The target is formamidopyrimidine-DNA glycosylase from Atribacterota.

Target sequence: MPELPEVEVIRRELKEKIEESRILFVRVEDSQFYLPSDMILGKKINKLERKGKNLFLVLEDESSIFFHLGMTGRLLFSSREEPFPYLKVLLGLSSGFLSLTDQRKLGKVALLTREETEELLRQVGIDPLSPEYTEENFEKVLSGRKMRVKDFLLSQRYISGIGNIYASEILFRSSIHPEKRTNDLTPEEKKKLFITIPQVLKEAIAHQGTTIRNYVRSGGEQGEFQNSLLVYGKEGERCPCCGEKIVRKKIASRSTYFCPRCQMG

Starting minibinder sequence: MDEEEYEKYRKVYLEFIRKFYKEFQKYVDSKDKEKFEKLIKRAYEELKRELAKLGNPEFARYFLKRFKRYQKLALSIFMDE

This is the structural model for those sequences.
């Protein structure tokens, strides 16, 4: 499932391939992934923007083609049209072909106006890699919340881009139990969490993201951060810090991995 | 016509996008699907009435269609984790 690191890797790769190119044709293979071709044909892609897990191809008229990859979405660039399985949208560009594939159809695509994009982004939480990610702003979104810290990280409303994989990794490195309530975090725990979030995400980006089953880079290659995971998917293995067995617990209907000794509740 | 009339609809539409998000924020942490369905329906019907006052059915249908798609998009970002 693509989270912020995976989407950022894709954004960086696609930037080099598709910025300044023009959209020459649009093919929609599934009505769930509707794009009005008459409104985007011939237009230049000015830049690729990201907030959290949300990717935007900003066009010359300031409208954007929005992508959210869901769980099984892939965004693939190729120099020739390729018969990728589960193709949902194909963009023919002056620079090549951009394919959205999505086996489970949980991803989204849309054409948004500038104003629609601005309003959407106002609701999406602070991107942890942005200039808005400051200790002051972090405290503001955390203040007054009485929820499990894992749910706070996953909500996309306060901090954007963190999903199930990186929530487990971040909370482990922060020594915070995933069920600890946000209003019970000490000042030291809040500071540690604030620092740890971008550290983990930047490290994941440096390793091209995490591939468990489905994520691939825009060229079809796997990420490498799965080799650096400390707790995710490691139920029954020894904690790398203290040797205690890593446990798995369902929290908000999702498997959560943590060290019960390092992350005391 | 086109630009000035279109702009009247666009302003109403954007006011409803903002109004929808104000209400949406009150309920997003609860994950209460029934409340969201009621919010979505109420917001859609209210927008429909306001756009009908402007007198151009084609523009009204266009912006209502966009509003419905926009509501679905917001739900997918915040509810389908």

The structures and binding outcomes described here are all computed predictions, with no laboratory measurement behind them.

What happens when the starting binder, the first template, takes the swaps R18L/Y62L?

The pair is predicted to destabilize the complex greatly, so the template stays as it is. Arg18, in binder helix 1, lies against the target's Glu119 and forms a salt bridge with it, while Tyr62, in helix 3, only grazes target Met39. The variant cannot be placed reliably on the target. Leucine's inability to pair with a carboxylate is a plausible cause, but neither swap is tested alone.

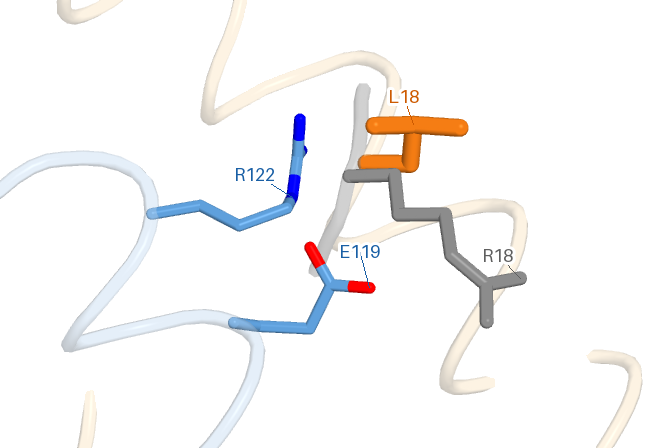
R18L is shown near target Glu119 and Arg122, with the old side chain gray, the new one orange and target residues blue. These views use one predicted model apiece and draw its polar contacts as dashes; the text goes by what most predictions agree on, which may be fewer bonds.

How does the binder fare with R66N in helix 3?

This swap is expected to reduce affinity sharply and is dropped. Binder Arg66 hydrogen-bonds to the backbone of target Leu111 and makes a salt bridge with Glu116. With asparagine, no dependable binding arrangement emerges. Although polar, asparagine is neutral and much shorter, which suggests that the site needs arginine's reach, its charge or both.

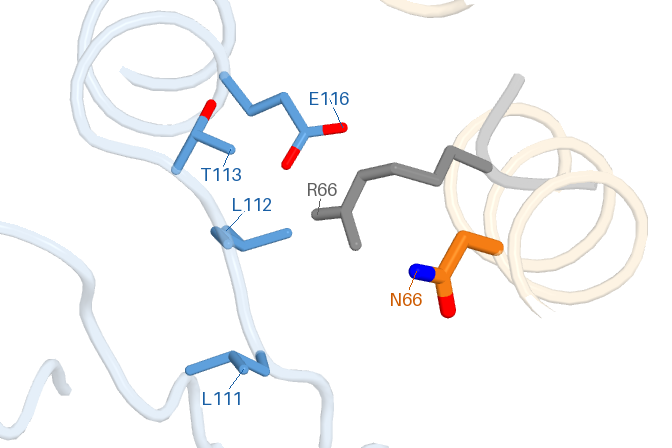
R66N is shown with target Leu111, Leu112, Thr113 and Glu116.

What does F78L do near the end of helix 3?

It is predicted to be damaging, and the template keeps Phe78. That ring rests against target Gln123, Val124, Gln156 and Arg157, whereas the leucine variant's placement is uncertain. Leucine is also hydrophobic, but it probably cannot cover this patch as a broad, flat ring does.

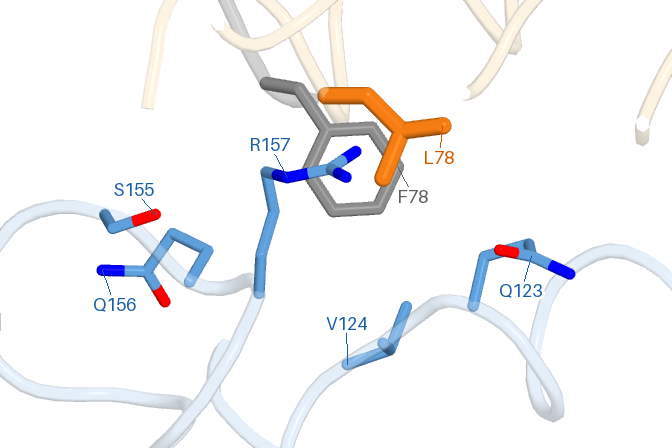
F78L appears among target Gln123, Val124, Gln156 and Arg157.

What follows from R10Y/L14Y, on neighboring turns of helix 1?

A large loss of affinity is expected, so neither swap is kept. Both binder positions face target Glu115, Arg10 through a salt bridge and Leu14 through packing. The variant yields no trustworthy contacts. Losing the positive charge may be responsible, or the bulky rings may fit poorly, and this step cannot separate the possibilities.

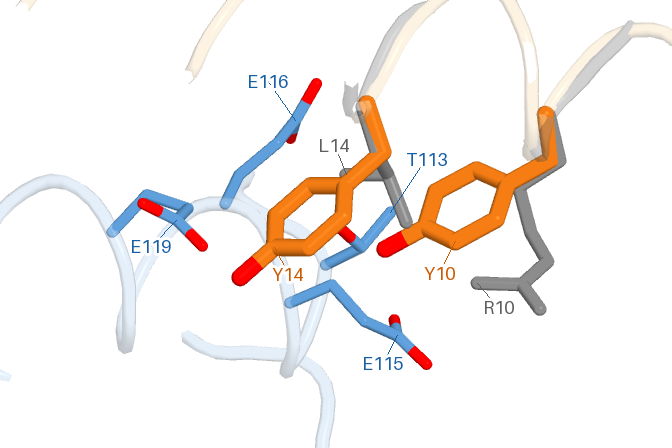
R10Y/L14Y is shown beside target Thr113, Glu115, Glu116 and Glu119.

How does the complex respond to I17T/F78M?

The combination is predicted to be severely damaging and is set aside. Ile17 in binder helix 1 leans on target Glu119, and binder Phe78 covers the patch around target Val124 and Gln156. The variant has no well-defined bound position. Threonine offers less nonpolar surface, and methionine replaces a rigid ring with a flexible chain, so packing may suffer at either site.

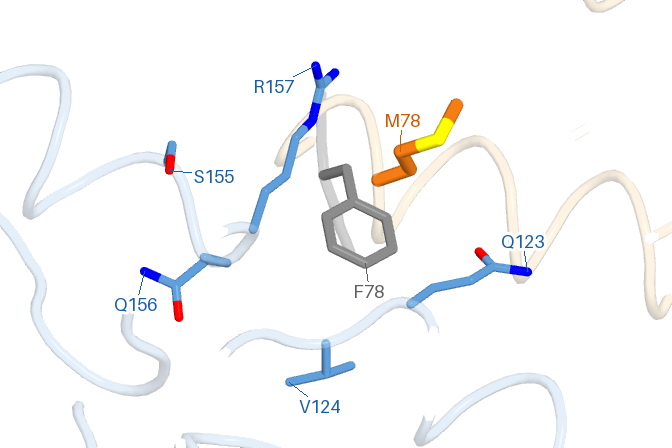
F78M is shown with target Gln123, Val124, Gln156 and Arg157.

What is the effect of E81I, at the binder's C-terminus?

The swap is predicted to stabilize the complex and enters the template. Binder Glu81 holds target Arg254 through a salt bridge and a backbone hydrogen bond, whereas Ile81 makes no lasting target contact. Elsewhere, binder Gln25 trades a hydrogen bond to target Gln123 for one to Arg157. These contacts do not explain the gain, but the terminal salt bridge appears dispensable.

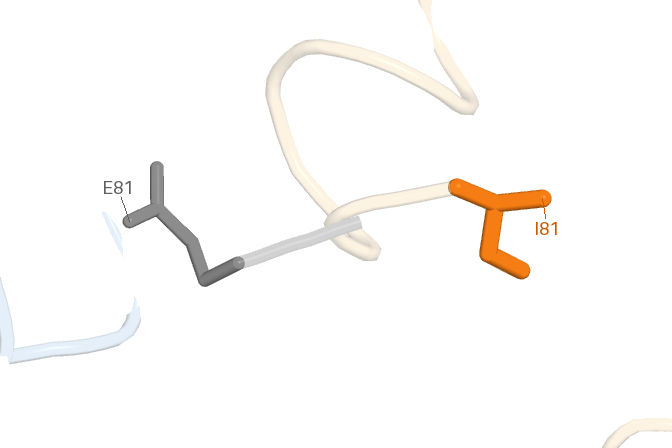
E81I is shown, with no target residue near enough to draw.

What does D29T in helix 1 do to this new template?

It is expected to reduce affinity greatly, so Asp29 stays. That binder aspartate forms a salt bridge with Arg157 in a target loop, and the threonine variant cannot be positioned with confidence. Threonine can hydrogen-bond but has no charge, which points to the carboxylate as the useful feature.

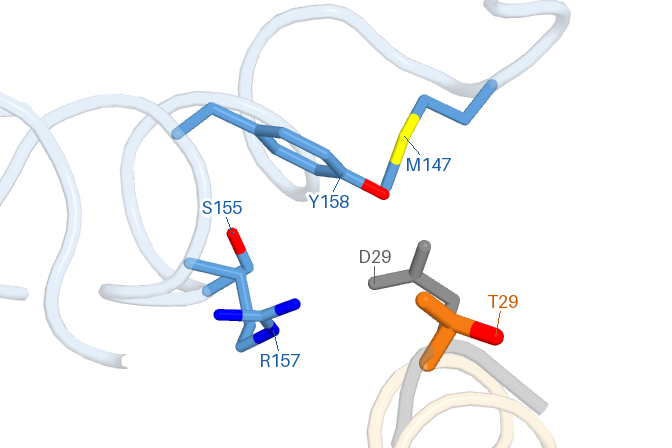
D29T is shown near target Met147, Ser155, Arg157 and Tyr158.

And what about D29I at the same position?

Strong destabilization is predicted, and the template is again unchanged. Isoleucine cannot reproduce the salt bridge to target Arg157, and no reliable contacts appear in its place. With a polar and a nonpolar replacement both faring badly, the lost carboxylate is the simplest explanation, though both are also β-branched and may sit poorly in a helix.

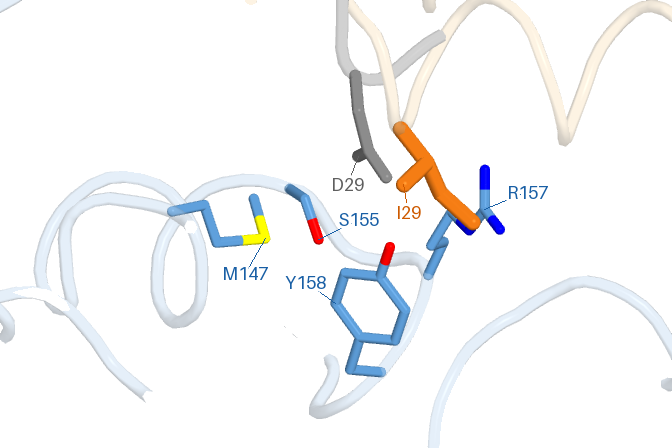
D29I is shown near target Met147, Ser155, Arg157 and Tyr158.

How does Q25L, one turn back along helix 1, turn out?

This step is predicted to be advantageous and is carried forward. Binder Gln25 touches target Arg157 and hydrogen-bonds to it. Leu25 nestles against both Gln123 and Arg157 of the target, with a backbone hydrogen bond to the arginine. Long polar side chains have nonpolar stretches, and leucine probably makes good use of them.

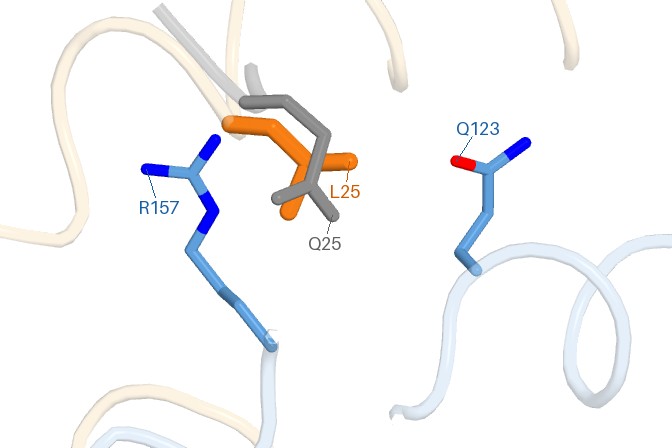
Q25L appears with target Gln123 and Arg157.

What comes of Y21L/L25Y, which exchanges a ring and a leucine within helix 1?

The exchange is expected to enhance affinity and gives a new template. Binder Tyr21 contacts target Gln123, while Leu21 also meets Glu119. Binder Tyr25 keeps the packing against target Gln123 and Arg157 but loses the backbone hydrogen bond. Binder Asp29, Tyr70 and Leu73 gain packing against target Arg157, Leu112 and Leu120, respectively, and binder Arg18 no longer sits near the like charge of target Arg122. The binder may be seating better overall, though neither swap can take the credit alone.

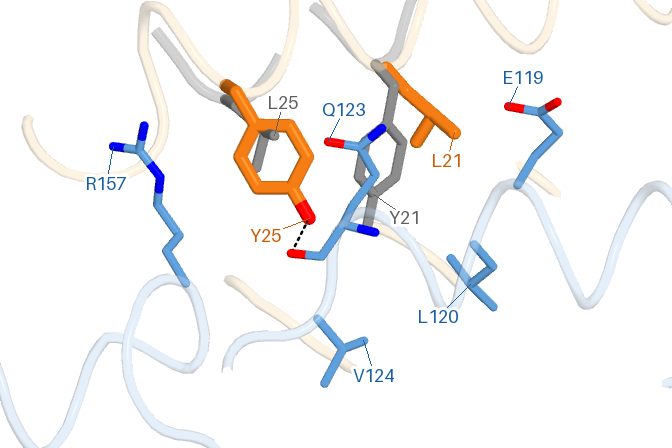
Y21L/L25Y is shown with target Glu119, Leu120, Gln123, Val124 and Arg157.

What happens with Y13F, also in helix 1?

The swap is predicted to destabilize the complex and is not adopted. Binder Tyr13 both lies against target Glu116 and hydrogen-bonds to it, while Phe13 retains only the packing. Since the residues differ by just a hydroxyl, that group's bond to the glutamate is very likely what matters.

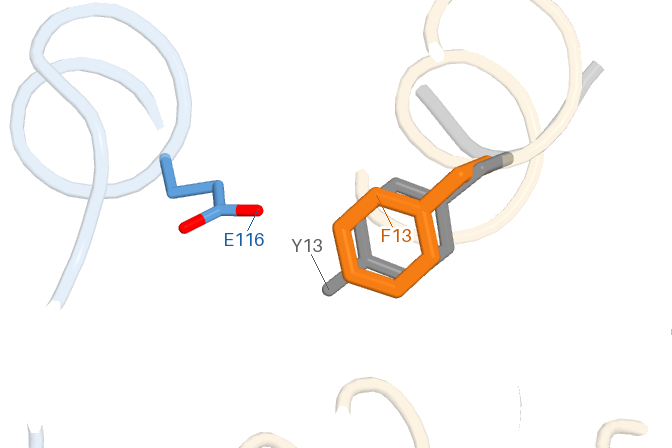
Y13F is shown next to target Glu116.

How does R10F/L21A compare with the template?

Lower affinity is expected, so the template stands. Binder Phe10 touches target Glu115 but cannot form Arg10's salt bridge. Binder Ala21 still reaches target Gln123 but, unlike Leu21, misses Glu119. Binder Asp29 also loses its hydrogen bond to target Ser155, and binder Tyr70 loses its packing against target Leu112 and its bond to the Glu116 backbone. Binder Arg18 is again close to target Arg122. Either the lost charge or the smaller side chain could be unsettling the wider interface.

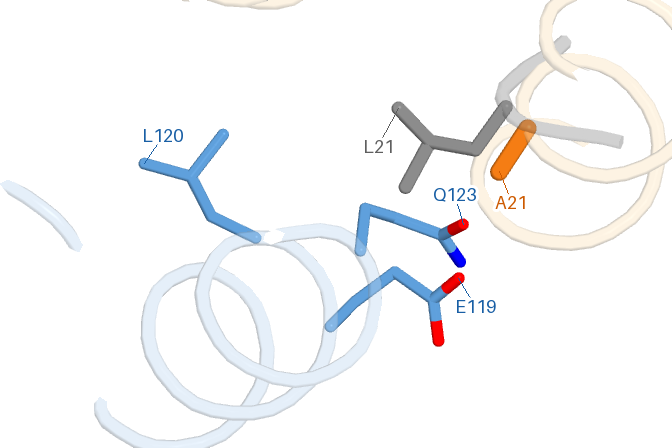
L21A is shown with target Glu119, Leu120 and Gln123.

What is the result of R10Q/D29F, toward opposite ends of helix 1?

This pair is predicted to be highly damaging and is discarded. In the template, binder Arg10 pairs with target Glu115. Binder Asp29 rests against target Met147 and Arg157, hydrogen-bonds to Ser155 and Tyr158, and forms a salt bridge with Arg157. No credible complex emerges for the variant. Glutamine lacks the charge and phenylalanine cannot make those polar bonds, so both may contribute, in line with earlier steps at these positions.

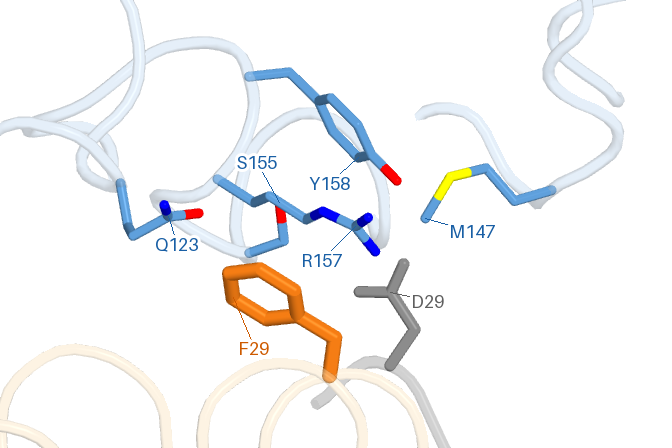
D29F appears among target Gln123, Met147, Ser155, Arg157 and Tyr158.

What does Y25L/I77V do, with one swap in helix 1 and the other in helix 3?

Together they are predicted to stabilize the complex, and both join the template. Binder Leu25 keeps the packing against target Gln123 and Arg157 and regains the backbone hydrogen bond to Arg157. Binder Ile77 touches target Asn54, Phe66, His68 and Leu120, whereas Val77 meets only Asn54. Binder Leu21 now reaches target Leu120, and binder Ser76 hydrogen-bonds to target His68, while binder Asp29 and Tyr70 lose their packing against target Arg157 and Leu120, respectively. The smaller valine may let its neighbors settle differently, but its share of the gain is not isolated.

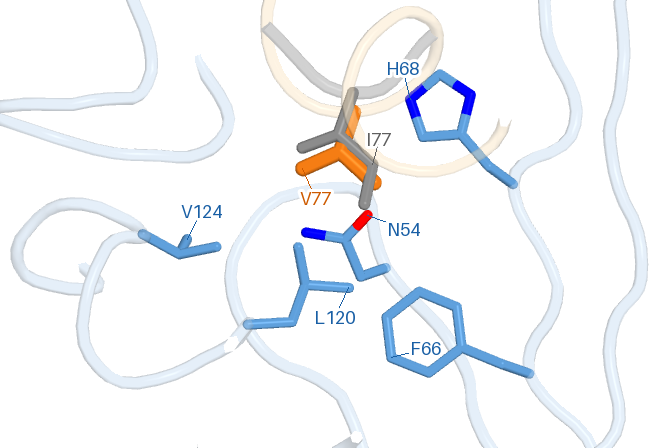
I77V is shown with target Asn54, Phe66, His68, Leu120 and Val124.

The best design overall carries Y21L/Q25L/I77V/E81I. Its interface is modelled with confidence, and it is predicted to bind far better than the starting binder.

Final sequence: MDEEEYEKYRKVYLEFIRKFLKEFLKYVDSKDKEKFEKLIKRAYEELKRELAKLGNPEFARYFLKRFKRYQKLALSVFMDI

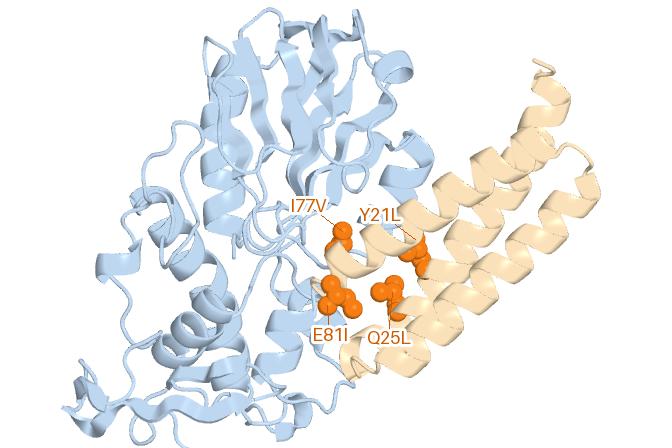
The whole final complex is shown with the target pale blue, the binder pale orange and the side chains that differ from the start as orange spheres.

Against this target, the predictions favor a binder that meets the acidic helix bearing Glu115, Glu116 and Glu119 with positive charges and hydrogen-bond donors. Binder Arg66 and Tyr13, both directed at Glu116, are supported by single swaps. Binder Arg10 and Arg18, and the nonpolar Leu14 and Ile17 beside them, also look worth keeping, though that evidence comes from paired swaps. At the target loop spanning Ser155 to Tyr158, the predictions favor aspartate at binder position 29, which ends up hydrogen-bonded to those two residues, and phenylalanine at position 78.

Between these sites, the favored binder has leucines at 21 and 25, which together cover target Glu119, Leu120, Gln123 and Arg157. Binder Tyr70 and Leu73 cover the hydrophobic patch of target Phe66, Leu112 and Leu120, although neither is varied. Valine suits binder position 77 alongside Leu25, and position 81 needs no salt bridge. The predictions argue against neutralizing the binder's interface arginines or Asp29, removing the Tyr13 hydroxyl, or replacing the Phe78 ring with a nonaromatic side chain.